User: The target is the adaptor protein ClpS core domain-containing protein from Coscinodiscophyceae.

Target sequence: MTLSAGPAVLDKPATKKEEKVDKEAKKESAGAKSKGWAVRLYNDPMNKREFVARCLTEVCGLNDGSAYQVMMAAHQFGRSVIGNYHLEMAELYRDQLTEHGLVVDMVPLDDE

Starting minibinder sequence: GLSPEEQRAAEYDAIAREMIAEYRRNARLAGISPEEAARRIEAGFEELREDKEAFVRTGDEDIINEYW

Structure prediction before any mutation:
């Protein structure tokens, strides 16, 4: 059972001041139109492994083996890449997985 | 001695506390608001309680190991 946070970083309150405001400006300009987006899955200890893998299959169309590998990578490394998609599909998958209760985000491909 | 059930209850509570803390950190990193994260944690409380009762009663480690 690995319930500890992966990297032992300080609980730095990187979000305390309105640094988050910068995110909106960056999203508008960054990579919405160029290379595509990685949709990423975070380790989610509130959900069972089978449920997570099923969501990946049903929402993103991964076969069972790929869904398992993505889920286990998130478990082992804290975060994994579900796949790379152009903007509209990445937003759809991010939103649908989030609606199922999973913790996901998306980033422009050259920002990894 | 120490009741095995009491020990398992304490163990589960510690695990659940760490699960919730990790969930909050990851939700924040993914851009989920604290209010939405709290709603999702609350929505999971009944399942956590049911799993706790089962783990306390049986000691079945699979109950804990089916989570991440």
């Amino acid at each position: 059972m690995t319930l500890s946070a992966g990297p032992a970083v300080l609980d730095k309150p990187a979000t305390k001041k309105e640094e988050k405001v910068d995110k909106e400006a960056k999203k508008e300009s960054a990579g919405a139109k160029s290379k595509g987006w990685a949709v990423r899955l975070y380790n989610d200890p509130m959900n069972k492994r089978e449920f997570v893998a099923r969501c990946l299959t049903e929402v993103c169309g991964l076969n069972d083996g790929s869904a398992y590998q993505v889920m286990m990578a998130a478990h082992q490394f804290g975060r994994s890449v579900i796949g790379n998609y152009h903007l509209e599909m990445a937003e759809l998958y991010r939103d649908q997985l989030t609606e199922h209760g999973l913790v996901v985000d998306m980033v422009p491909l050259d920002d990894e | 001695g120490l009741s095995p059930e009491e020990q398992r209850a304490a163990e589960y509570d510690a695990i659940a506390r760490e699960m919730i803390a990790e969930y909050r950190r990851n939700a924040r990193l993914a851009g989920i608001s604290p209010e939405e994260a709290a709603r999702r944690i609350e929505a999971g409380f009944e399942e956590l309680r049911e799993d706790k009762e089962a783990f306390v009663r049986t000691g079945d480690e699979d109950i804990i190991n089916e989570y991440w």

Advisor: All structures here, and all verdicts on whether binding strengthens, weakens or holds, are computed rather than measured.

User: The first mutant carries Y23T, G44H and E66T. The binder's Y23 lies against target D44, M46 and V103, G44 has no steady partner, and E66 touches target K48 and hydrogen-bonds to R49, backbone to backbone. What happens?

Advisor: Predicted affinity rises sharply, and this mutant becomes the reference. T23 gives up V103 but hydrogen-bonds to target D44, H44 rests on M46 and bonds to its backbone, and T66 keeps the R49 link. The binder's terminal W68 also gains a bond to target N43. The added hydrogen bonds probably help, though no substitution can be credited alone.

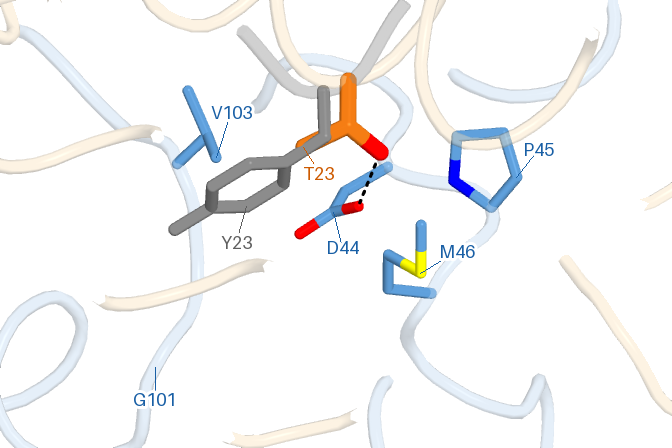
Y23T beside target D44, M46 and V103, with the old side chain gray, the new one orange and target residues blue. Throughout, dashed lines are the polar contacts of just the one model drawn; the text goes by what most predictions agree on, which may be fewer bonds.

User: What about L29Q, A30I and D51E? L29 and A30, on the first helix, lie against target Y42, and D51 forms a salt bridge with target K48.

Advisor: Predicted affinity falls steeply, and no reliable binding arrangement emerges. A polar glutamine and a bulkier isoleucine may suit the Y42 ring poorly, but there are no contacts to check.

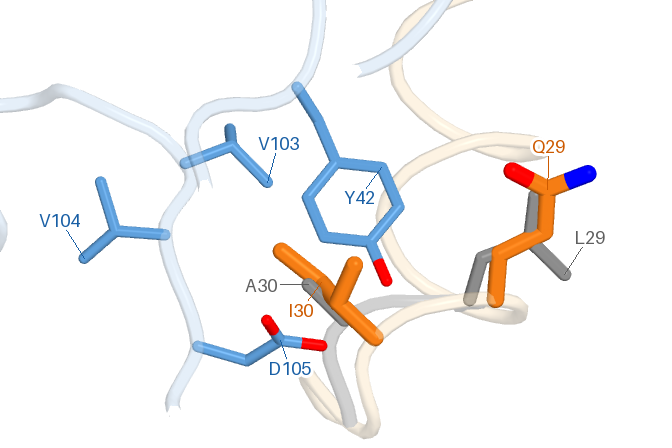
A30I and L29Q near target Y42 and V103, overlaid on the reference pose.

User: And N26D with L29N? Both original residues touch target Y42, and N26 also bonds to the backbone of N43.

Advisor: Predicted affinity falls. D26 bonds to target N43 but leaves Y42, which N29 only grazes, and binder T23 loses target D44. Despite new bonds elsewhere, poorer cover of the aromatic ring is a plausible cost.

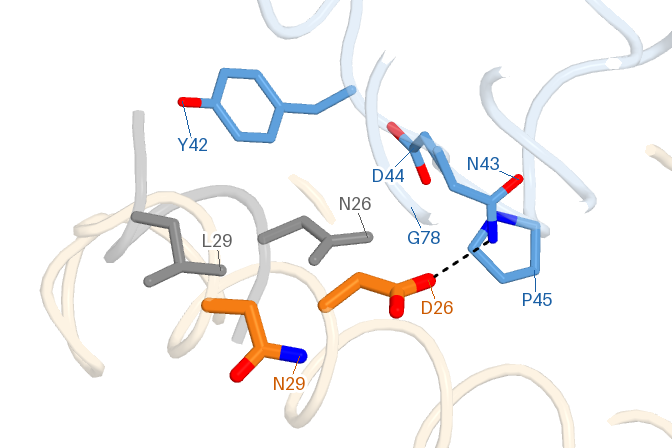
N26D and L29N beside target Y42 and N43.

User: How do A30V and Y67I fare? A30 touches target Y42, while Y67, in the binder's tail, rests on target K48 and bonds to R49 through its backbone.

Advisor: There is a large fall in predicted affinity. V30 reaches target V103, V104 and D105 as well as Y42, but I67 merely brushes P45, and binder T66 loses its R49 bond. A loosened tail may outweigh the extra packing.

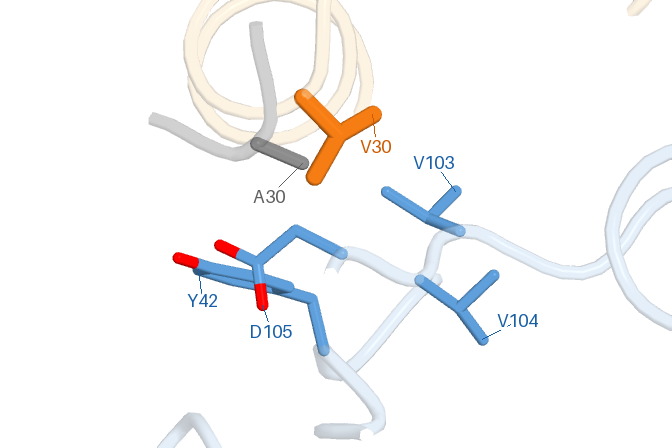
A30V beside target Y42, V103, V104 and D105.

User: Next come E22D, L29D and Y67H. E22 bonds to target N43 and touches P45, L29 covers Y42, and Y67 contacts K48 and R49.

Advisor: Predicted affinity drops a long way. The shorter D22 loses target N43, and binder N26 leaves Y42. Yet D29 still touches Y42, H67 retains the tyrosine's contacts, and each adds a hydrogen bond, so contacts explain little. Placing a charge against Y42 may be costly.

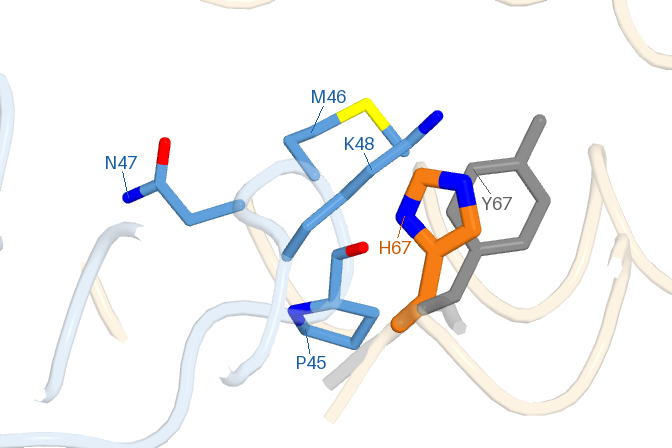
Y67H beside target P45 and K48.

User: What of R40Y, E47D and Y67F? On the second helix, R40 bonds to the backbone of target L102 and E47 pairs with K48, which Y67 also touches.

Advisor: This mutant is predicted to bind far more weakly, and in a different pose. Y40 meets target Q76 and F77, F67 meets M72 and Q76, and D47 has no lasting partner. Losing both the arginine's bond and the salt bridge may undermine the original placement.

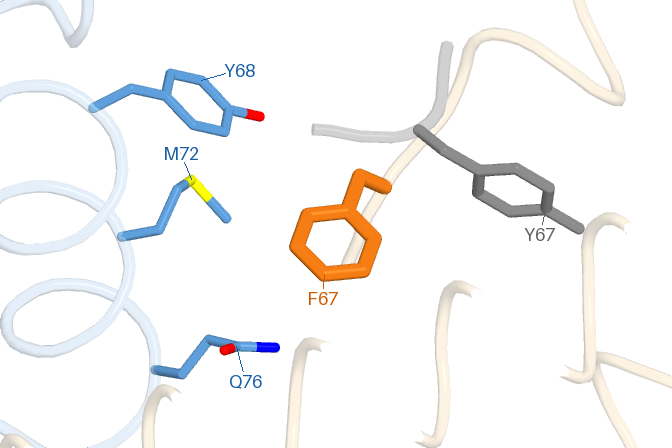
Y67F near target M72 and Q76, with the reference binder overlaid on the mutant's pose.

User: Suppose the substitutions are H44D, E47D and D51L. H44 holds target M46 by packing and a bond to its backbone, and E47 and D51 both pair with target K48.

Advisor: Predicted affinity falls heavily. The binder's new D44 touches target M46 without the bond, both salt bridges vanish, and the tail loses bonds to target R49 and N43. Aspartate at 47 is probably too short to reach the lysine, and leucine offers it no charge.

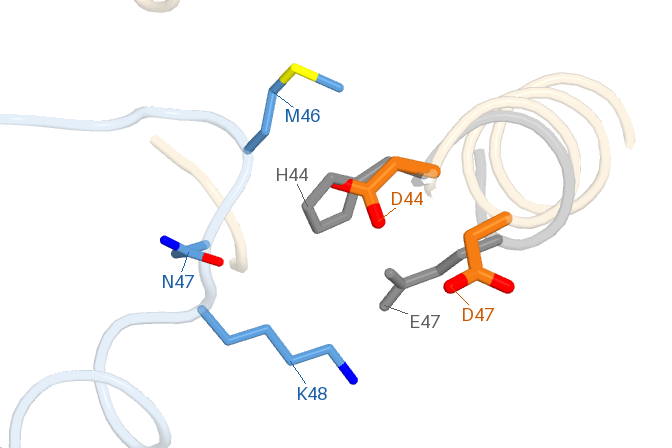
H44D and E47D beside target M46 and K48.

User: How about M19A, R40P and E47N? M19 lies on target P45 and M46, R40 bonds to L102, and E47 pairs with K48.

Advisor: The fall in predicted affinity is large, and the binder's placement is uncertain. Alanine removes hydrophobic bulk, asparagine removes a charge and proline can disrupt a helix, so any could contribute.

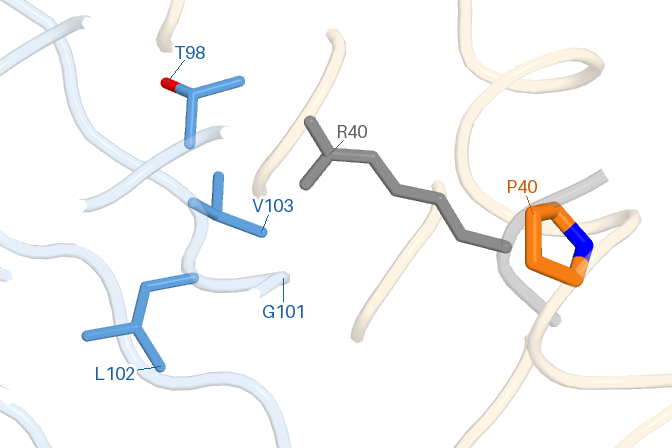
R40P near target G101 and L102, overlaid on the reference pose.

User: And L29N with Y67W, where L29 touches target Y42 and Y67 contacts K48 and R49?

Advisor: Predicted affinity goes down. N29 still touches target Y42, and W67 keeps the old contacts and adds M46, so the contacts do not account for it. As in the earlier mutant with L29N, asparagine may be a poorer partner for the ring than leucine.

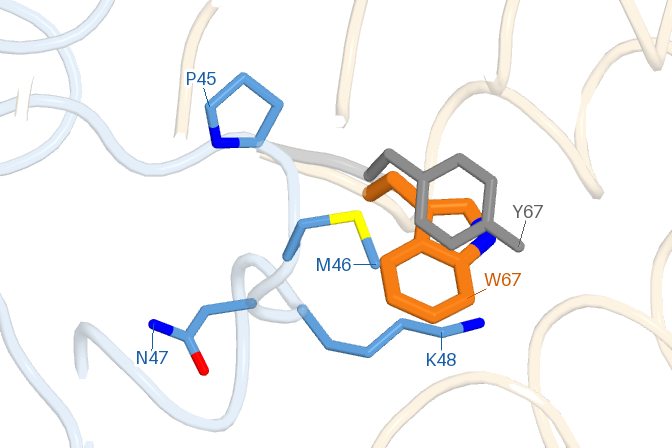
Y67W beside target M46 and K48.

User: What do R40Q and Y67R do? R40 bonds to the backbone of target L102, and Y67 leans on K48.

Advisor: Predicted affinity plunges, with no trustworthy model of the complex. Glutamine may not reach the target's backbone, and arginine at 67 could be repelled by target K48 and R49.

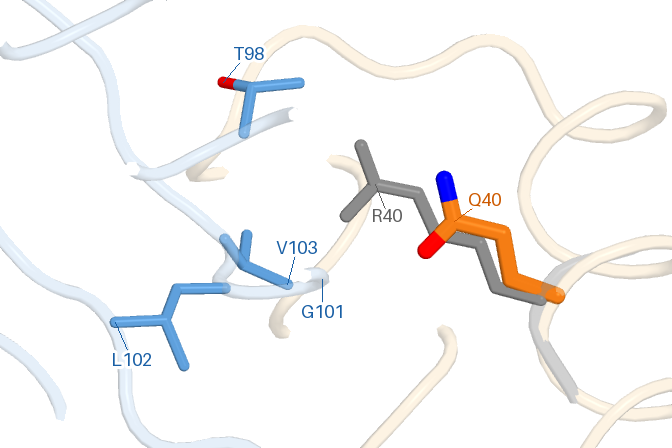
R40Q near target G101 and L102, overlaid on the reference pose.

User: Consider N26W and D51W. N26 touches target Y42 and bonds to N43, and D51 pairs with K48.

Advisor: Predicted affinity ends up far lower, and the binder finds no dependable position. The tryptophans may crowd the interface while sacrificing its polar pairings.

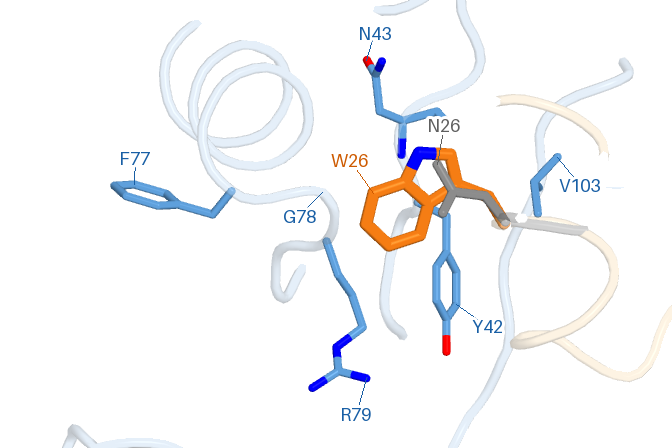
N26W near target Y42 and N43, overlaid on the reference pose.

User: What about restoring tyrosine with T23Y, alongside H44K? T23 bonds to target D44 and touches M46, and H44 also holds M46.

Advisor: Predicted affinity declines. Y23 regains target V103 but lacks the D44 bond, while K44 keeps the histidine's contacts and adds a bond to N47. The tail loses the R49 and N43 bonds it gained in the first mutant. This fits a preference for threonine at 23, although H44K may contribute.

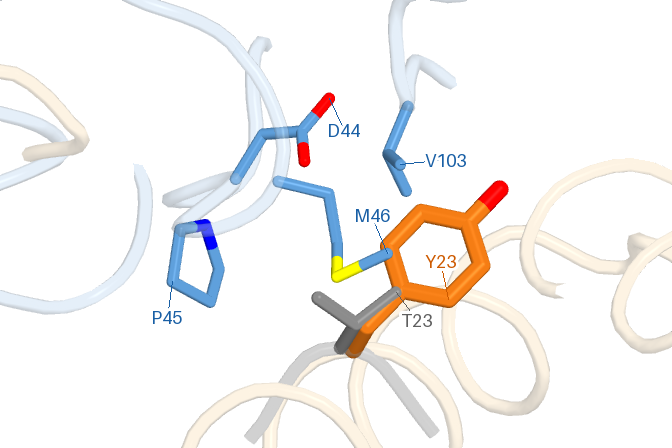
T23Y beside target D44, M46 and V103.

User: And T23D, R40K and L48F? T23 bonds to target D44, R40 bonds to L102, and L48 touches M46.

Advisor: A steep fall in predicted affinity follows, and no convincing pose remains. D23 would face the like charge of target D44, though the shorter lysine or larger phenylalanine could also matter.

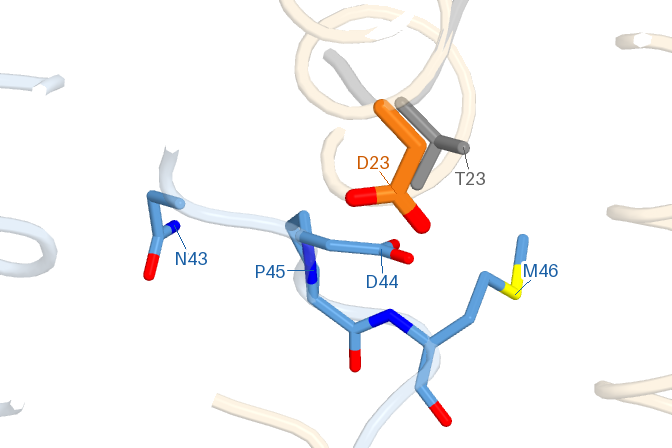
T23D near target D44 and M46, overlaid on the reference pose.

User: How does a mutant with L29F, I32V and I41M do? The originals touch target Y42, V103 and M46, respectively.

Advisor: Predicted affinity is much reduced, and the docking is unresolved. All the replacements are hydrophobic, so shape may matter here, either at the interface or within the binder's fold.

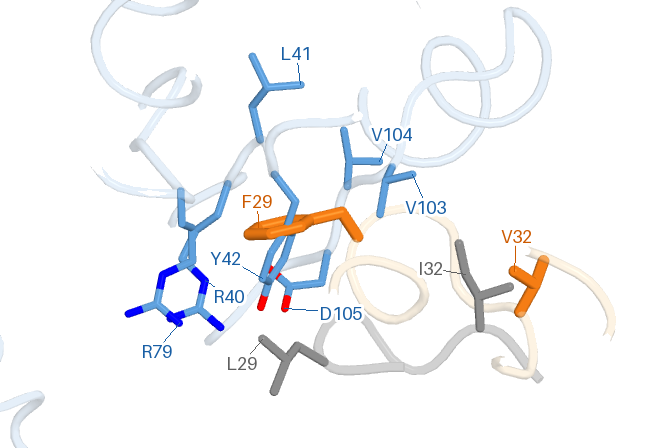
L29F and I32V near target Y42 and V103, overlaid on the reference pose.

User: What happens with E22W and T23L? E22 contacts target N43 and P45, and T23 contacts D44 and M46.

Advisor: Predicted affinity falls sharply, leaving no credible pose. Leucine cannot replace threonine's hydrogen bond to target D44, and tryptophan may be too bulky beside P45.

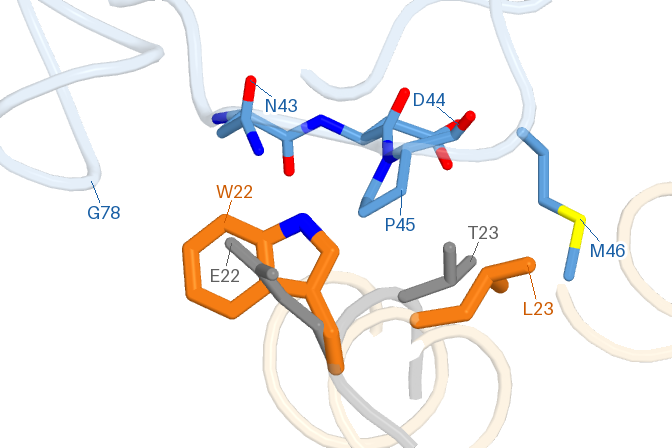
E22W and T23L near target N43, D44 and P45, overlaid on the reference pose.

User: And I20W with W68F? I20 touches target M46. W68 sits in a pocket lined by target residues including L41, V52, M71 and A74, and bonds to N43, N47, M71 and H75.

Advisor: Predicted affinity rises greatly, making this the new reference. W20 stays on target M46. F68 occupies the same pocket, losing the M71 bond but adding contact with Y42, and its backbone bonds to N43, N47 and H75. Binder N65 gains a backbone bond to target R49. Phenylalanine may fit the pocket better, or tryptophan may cover M46 more fully; their effects cannot be separated.

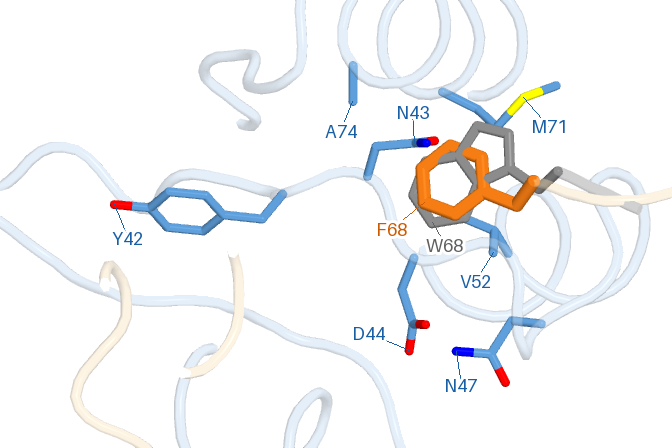
W68F among target Y42, N43, V52, M71 and A74.

User: What about N26L, I41L and F68M? N26 contacts target Y42 and N43, I41 touches M46, and F68 fills the pocket.

Advisor: Predicted affinity falls far below that of the reference. The binder's L41 keeps target M46, and L26 reaches D44 and V103 but lacks the N43 bond. M68 stays in the pocket without touching target L41, Y42, D44 or A74, and binder L29 and A30 leave Y42. A less fully occupied pocket and a loosened first helix are likely causes.

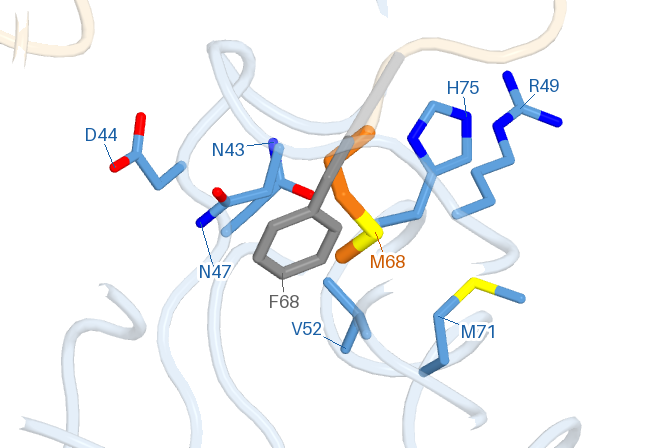
F68M among target N43, V52, M71 and H75, with the reference binder overlaid on the mutant's pose.

User: Which design is best overall?

Advisor: The one carrying I20W, Y23T, G44H, E66T and W68F, whose predicted affinity is far above the starting design's.

Its sequence is: GLSPEEQRAAEYDAIAREMWAETRRNARLAGISPEEAARRIEAHFEELREDKEAFVRTGDEDIINTYF

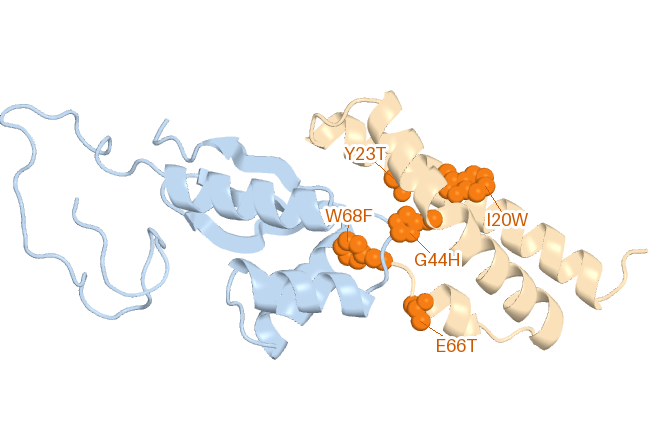
The final complex, with the target pale blue, the binder pale orange and side chains that differ from the start as orange spheres.

User: So what does this target want from a binder?

Advisor: The predictions favor an aromatic residue at the binder's C-terminal position 68, with phenylalanine in the best design, set into the pocket around target V52, M71 and A74. The preceding tail bonds to target R49 through its backbone, with Y67 resting on K48.

They also favor surrounding target M46 with the binder's hydrophobic M19, W20, I41 and L48, plus H44 bonding to its backbone. Binder N26, L29 and A30 cover target Y42, and I32 covers V103. Among the polar positions, the small hydroxyl-bearing T23 pairs with target D44, N26 with N43, the long R40 with the G101 and L102 backbone, and the acidic E47 and D51 with K48.

Since substitutions always come in groups, each preference is an inference. The predictions argue against polar residues at 29, extra bulk at 23, 26 or 30, an acid facing target D44, replacing R40 or Y67, and shortening or neutralizing the acids that reach target K48.